Minibinder design against an HTH crp-type domain-containing protein from Hyphomicrobiales

The site on this target, an HTH crp-type domain-containing protein from Hyphomicrobiales, posed a problem of mixed chemistry. Nonpolar side chains from helices, strands and loops lay among arginines, serines and exposed backbone groups. A binder had to cover the greasy surface while offering partners to any polar groups it took away from water.

Target sequence: MIKNFGKIRQQYDLDFDDVAILLACGRINFGSRKYQFSYVQAANVSSIADYIAMPRETVRRRLQILDTKRLMARVAHGYIVSDLAAWSCLTGNS

Starting minibinder, 90 residues: HPSKKELEKIIKKAVKEILNGKLEVAYNALKKFSLKTLKSLKKVVPKMFQEVHEKYIASGGSEELENILIALLNVFSMVEDLIEELEANQ

Backbone model:
């Protein structure tokens, strides 16, 4: 994860706060289990902000930027990770 | 080893089952594949997601396309779960 952290930051022009937001979103998206397998749900701004202990308005502004970079997608109930190759790279699963 | 077209067909079928609320059916169908095939599926899902995401943006946020995006994330997560399980049992 740490090795891929710098690669993702350089490739997408992200700071540490942006990467933290991306990680939090993905953890919320994939962290629910309805059965013995993943149950995906969108992450709202408040949930992301609480997860990383970051001010809500800072998270909101950065989510909009991450959306324009296509690392996140805004949907009806919040945000989902939208660059799954970047997500896999960041989490060490690539 | 399945071709890219065959991998896309597998993913589309799983998406269809998820859209119909049949998450366990989709998971069990994916569970039958080898580790090598699951790793190939993991590489194809992101490409399909990106294509649907472009259409979602162009549509102005179509509910149908949103549901497909979420289903693709579910397939991706199921494939990751299965890979992790198989590697842990080596």
């Amino acid at each position: 994860m740490i090795k891929n952290f710098g690669k993702i930051r350089q490739q997408y022009d992200l700071d540490f706060d942006d990467v933290a937001i991306l990680l939090a979103c993905g953890r919320i998206n994939f962290g629910s289990r309805k059965y013995q397998f993943s149950y995906v749900q969108a992450a709202n701004v408040s949930s992301i902000a609480d997860y990383i202990a970051m001010p809500r308005e800072t998270v909101r502004r950065r989510l909009q930027i991450l959306d324009t970079k296509r690392l996140m997608a805004r949907v009806a109930h919040g945000y989902i990770v939208s660059d799954l190759a970047a997500w896999s790279c960041l989490t060490g699963n690539s | 080893h399945p071709s890219k077209k065959e991998l896309e067909k597998i993913i589309k079928k799983a998406v269809k089952e998820i859209l119909n609320g049949k998450l366990e059916v989709a998971y069990n169908a994916l569970k039958k594949f080898s580790l090598k095939t699951l790793k190939s599926l993991k590489k194809v899902v992101p490409k399909m997601f990106q294509e649907v995401h472009e259409k979602y943006i162009a549509s102005g946020g179509s509910e149908e396309l949103e549901n497909i995006l979420i289903a693709l994330l579910n397939v991706f997560s199921m494939v990751e779960d299965l890979i992790e399980e198989l590697e842990a049992n080596q």

All structures were computed, and every change in binding reflects how a structure prediction model scored the interface, with nothing measured.

In the starting model, binder helix 4 laid I70, L73 and F76 across a nonpolar patch formed by target F30, V40, I80 and L84. Binder helix 3 ran past target A73, S82 and L84, while helix 2 met target F37. Each mutant was made from and compared with the reference, meaning the best design so far.

1. L23V+L69E+I70L was predicted to bind worse than the starting design. Binder L23 had rested against target F37 and I70 against target V40, while L69 grazed target I80. The mutant could not be placed reliably, so its contacts were unknown. A charge near nonpolar surface or altered packing may have hurt, but no single swap could be blamed.

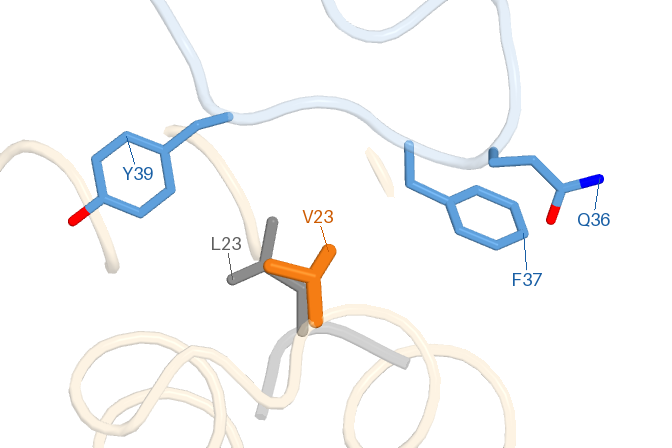
Binder swap L23V, with the old side chain in gray, the new one in orange and target Q36, F37 and Y39 in blue. Here and below, any dashes link polar atoms that lie close in one sampled model; the text counts only contacts that most of the models share.

2. L69F was inferior by the score. The leucine had made only glancing contact with target I80, and the model gave no dependable arrangement for the mutant. A rigid ring may have lacked room, though so light a contact explained little.

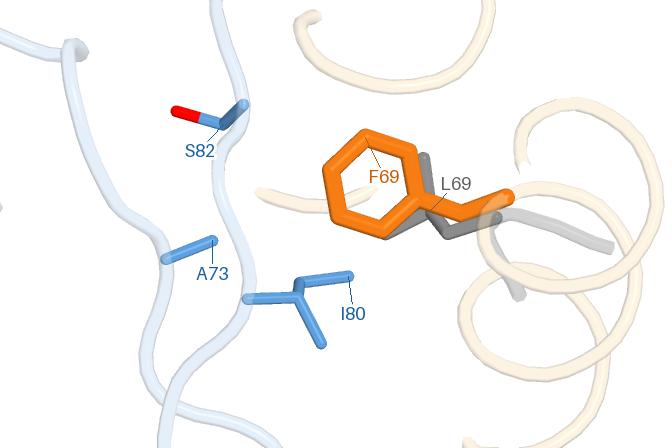
Binder swap L69F with target A73, I80 and S82.

3. I70W was predicted to diminish binding sharply. The isoleucine had packed against target V40, and with tryptophan the binder had no clear placement. The large fused rings were possibly more than the space beside this target loop could hold.

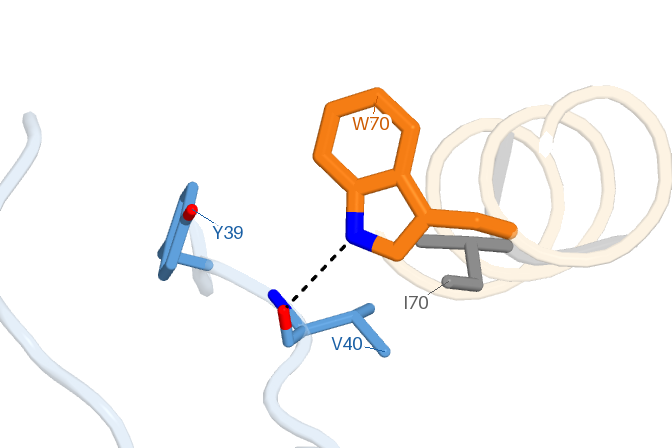
Binder swap I70W with target Y39 and V40.

4. N74V was predicted to be very harmful. The asparagine had both touched target V40 and hydrogen-bonded to its backbone. No trustworthy complex emerged, but a valine side chain cannot make that bond, so it may have left a covered backbone group without a partner.

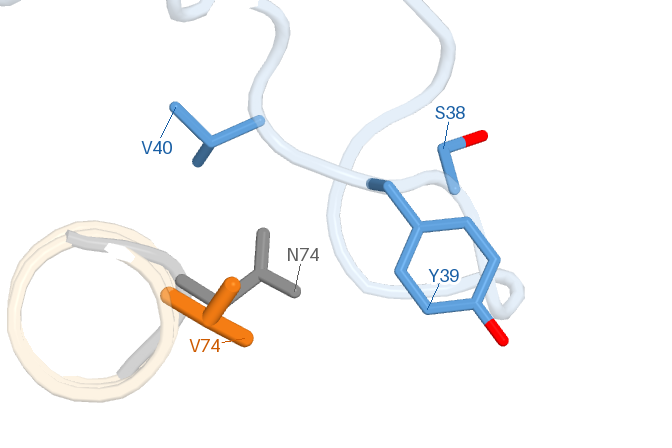
Binder swap N74V with target S38, Y39 and V40.

5. Q50N was predicted to bind better and became the reference. The glutamine, on helix 3, had made no steady target contact, and the shorter asparagine only brushed target S82. Elsewhere, binder L23 gained packing against target Y39, while binder F49 lost it against target I80. These small shifts did not clearly explain the gain.

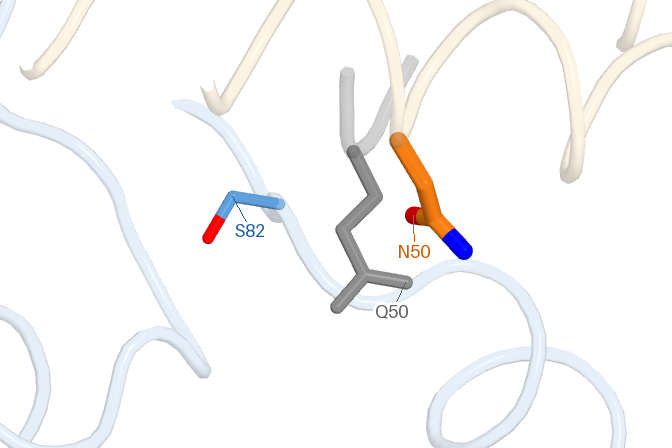
Binder swap Q50N with target S82.

6. F76H+D81N was far inferior to the new reference by the score. Binder F76 had leaned on target L84, and binder D81 had formed a salt bridge with target R33 and a hydrogen bond with target S38. The mutant's geometry was uncertain. One swap made a nonpolar contact more polar and the other removed a charge, so either could have contributed.

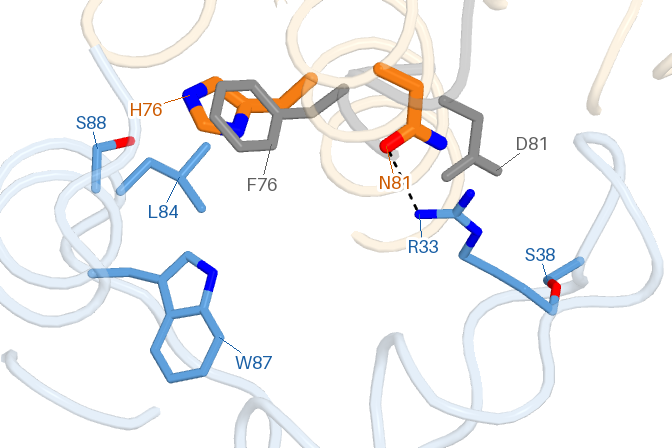
Binder swaps F76H+D81N with target R33, S38, L84, W87 and S88.

7. E24M+L69K+D81L was predicted to bind much worse. In the reference, binder E24 had lain against target F37, L69 had just reached target I80, and D81 had paired with target R33 and S38. No reliable new contacts could be read. Losing those polar pairings and bringing lysine near nonpolar surface were both plausible costs, but the swaps could not be separated.

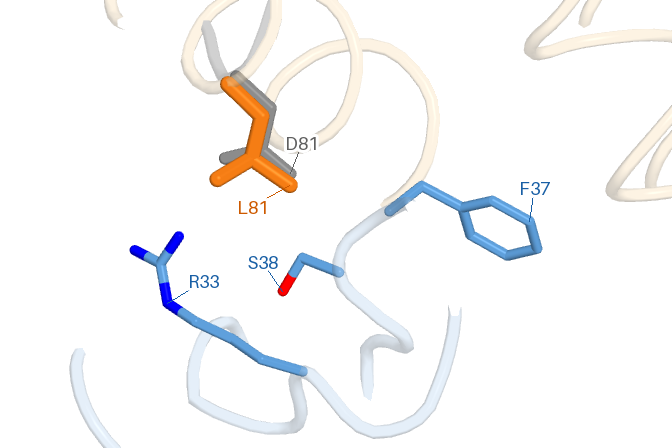
Binder swap D81L with target R33, F37 and S38.

8. F76M was predicted to diminish binding greatly. The phenylalanine had covered target L84, and the methionine mutant found no convincing fit. Since methionine is also nonpolar, the result suggested that a flat, rigid shape mattered here as well as greasiness.

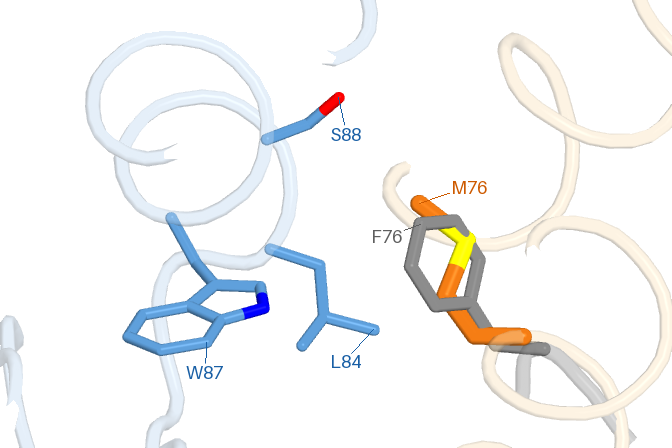
Binder swap F76M with target L84, W87 and S88.

9. With L73Y, the design was predicted to bind far worse. The leucine had sat in the middle of the nonpolar patch, touching target F30, V40, I80 and L84. The mutant could not be positioned with confidence. Tyrosine probably crowded this enclosed spot, where its hydroxyl would also have had few partners.

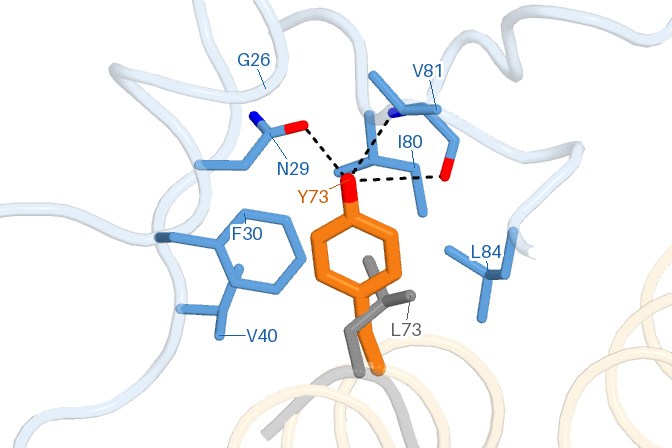
Binder swap L73Y with target residues including F30, V40, I80 and L84.

10. N50Y+L69V was predicted to be strongly harmful. Binder N50 and L69 had only skimmed target S82 and I80, respectively, and the mutant's placement was unresolved. Such faint contacts did not account for so large a loss or show which swap caused it.

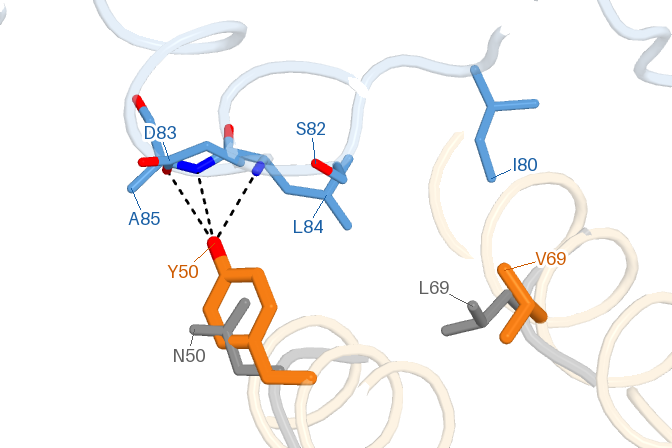
Binder swaps N50Y+L69V with target I80, S82, D83, L84 and A85.

11. F76H alone was predicted to bind worse. Histidine kept the packing against target L84, while binder F49 regained target I80 and binder E80 gained a hydrogen bond to target S88. However, hydrogen bonds were lost from binder Y56 to the target R74 backbone and from binder S77 to target S38, and binder I57 parted from target R70. Histidine cost less than methionine, consistent with a ring partly substituting for phenylalanine. The steeper fall in mutant 6 implied that D81N had added harm there.

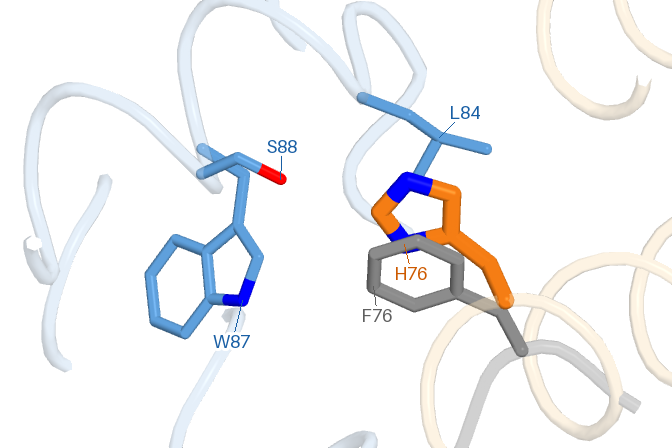
Binder swap F76H with target L84, W87 and S88.

12. Y56F was predicted to boost binding and joined Q50N in the reference. The tyrosine, on helix 3, had hydrogen-bonded to the backbone of target R74, whereas phenylalanine lightly touched target R74 and V75. The contacts alone did not explain the gain. Perhaps the hydroxyl's bond had not repaid the cost of leaving water.

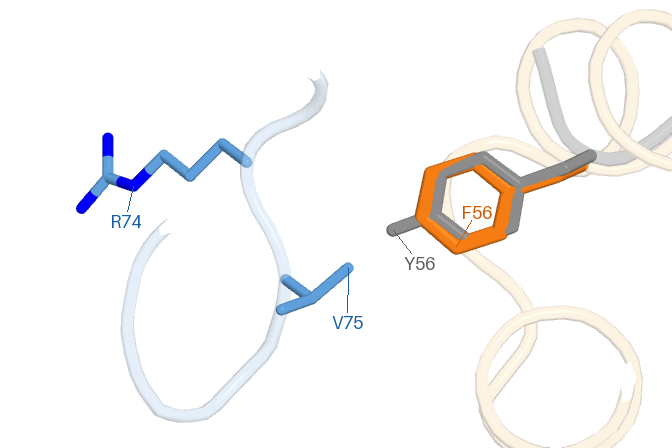
Binder swap Y56F with target R74 and V75.

13. H53L+I70F was superior by the score, and both swaps were carried forward. Binder I70 had packed against target V40 and I80, and phenylalanine kept these while reaching target Q41, A42 and V75. Binder H53 had rested on target R70 and S82, whereas leucine merely grazed target A73 and S82. Binder F56 settled onto target V75, and binder L23 lost target F37 and Y39. A single ring may have filled space that suited tryptophan poorly, although its effect was not isolated from that of H53L.

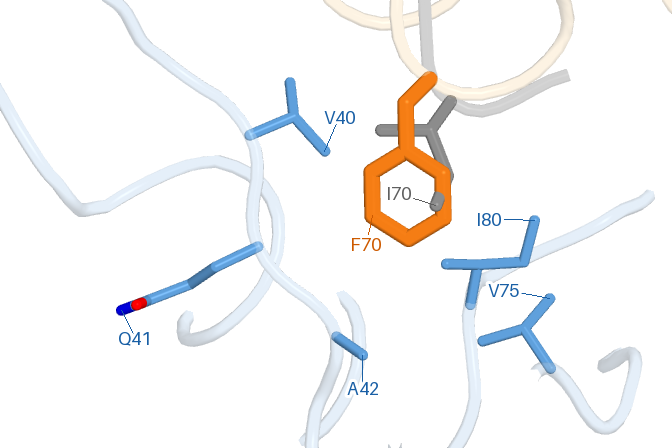
Binder swap I70F with target V40, Q41, A42, V75 and I80.

14. F49I+L53F+F70Y was predicted to bind much worse than that reference. Binder F49 had packed against target S82 and L84, L53 had brushed target A73 and S82, and F70 had spanned the surface between target V40 and V75. The model offered no credible complex. A buried hydroxyl at position 70 or redistributed bulk on helix 3 could have been responsible.

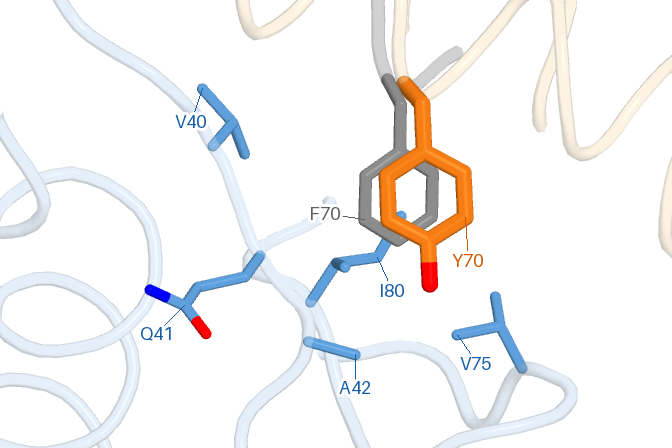
Binder swap F70Y with target V40, Q41, A42, V75 and I80.

15. K42H+S77K+D81M was predicted to be helpful and became the reference. Binder K42 had hydrogen-bonded to the backbone of target N93, while histidine only skimmed target S88 and N93. Binder K77 kept the serine's packing against target F30 and hydrogen bond to target S38, and added a bond to the F30 backbone. Binder M81 traded the aspartate's salt bridge and hydrogen bond for packing against target R33 and Q36. Binder L23 also recovered target F37 and Y39, and binder F76 reached target F30. No swap could take sole credit, but the salt bridge from position 81 was evidently dispensable in this setting, perhaps because the longer side chains compensated.

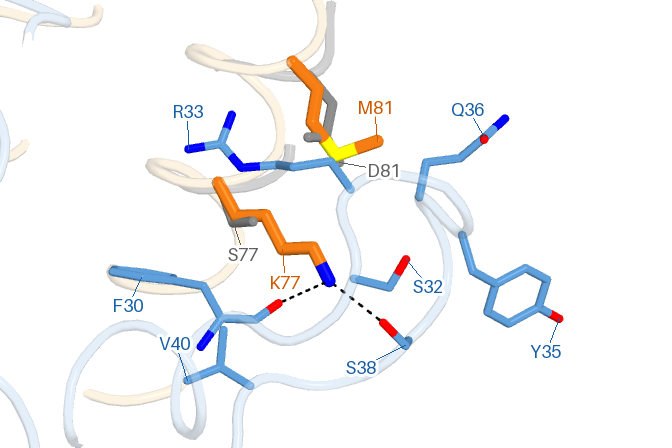
Binder swaps S77K+D81M with target residues including F30, R33, Q36 and S38.

16. Y27F+F70H+L73A was far inferior by the score. Binder F27 kept the tyrosine's contacts with target Q36 and F37. Binder H70 hydrogen-bonded to the target V40 backbone, but of the phenylalanine's packing it retained only target A42. Binder A73 still touched target V40 but lost F30, I80 and L84. Binder H42 gained a hydrogen bond to target S88, and binder F76 exchanged target F30 for S88. Thinner nonpolar packing at positions 70 and 73 was the likeliest cause, and the new hydrogen bonds apparently did not make up for it.

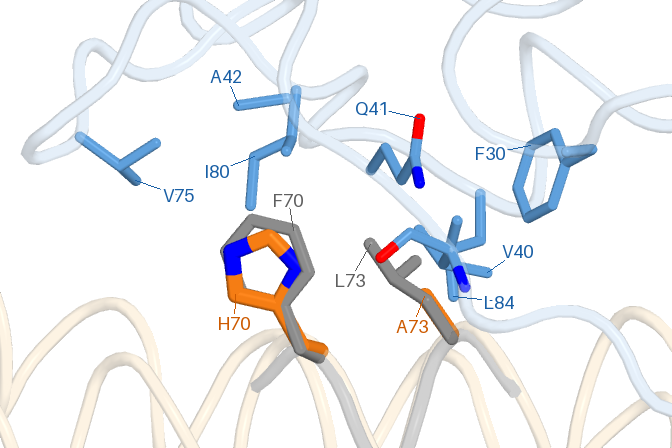
Binder swaps F70H+L73A with target F30, V40, Q41, A42, V75, I80 and L84.

The best design overall was mutant 15, which carried K42H+Q50N+H53L+Y56F+I70F+S77K+D81M and was predicted to bind far better than the start, with a confidently modelled interface.

Final sequence: HPSKKELEKIIKKAVKEILNGKLEVAYNALKKFSLKTLKSLHKVVPKMFNEVLEKFIASGGSEELENILFALLNVFKMVEMLIEELEANQ

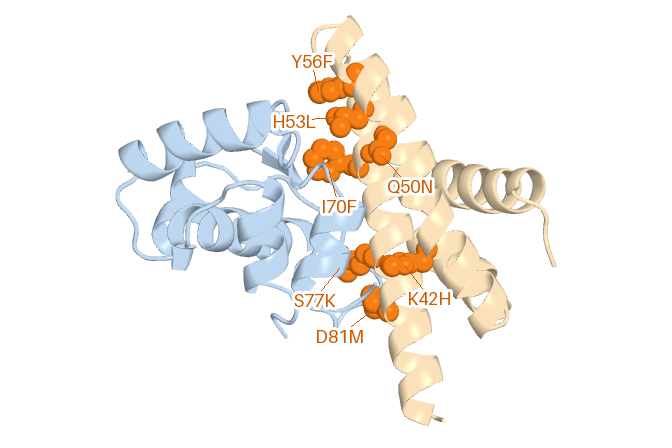
The final complex, with the target in pale blue, the binder in pale orange and side chains that differ from the start as orange spheres.

Against this target, the predictions favored a closely fitted nonpolar center on binder helix 4: leucine at 73 amid target F30, V40, I80 and L84, phenylalanine at 76 over target F30 and L84, and phenylalanine at 70, introduced with leucine at 53, between target V40 and V75. Around that center they favored polar side chains that reached target backbone, most clearly binder N74 at target V40, along with binder K77 at target F30 and the unvaried E66 at target A76. Binder M81 packed against target R33, whose charge was met by binder E80 and E84.

On helix 3, the predictions preferred asparagine to glutamine at 50 and phenylalanine to tyrosine at 56. Binder P46 and F49 covered target L84, E54 paired with target R70, and L23, E24 and Y27 of helix 2 gathered around target F37, though none of these was tested alone. The predictions argued against tryptophan at 70, tyrosine at 73, valine at 74, methionine or histidine at 76 and phenylalanine at 69. Less certainly, since these came with other swaps, they also disfavored polar rings at 70, alanine at 73, asparagine at 81 and a charge at 69.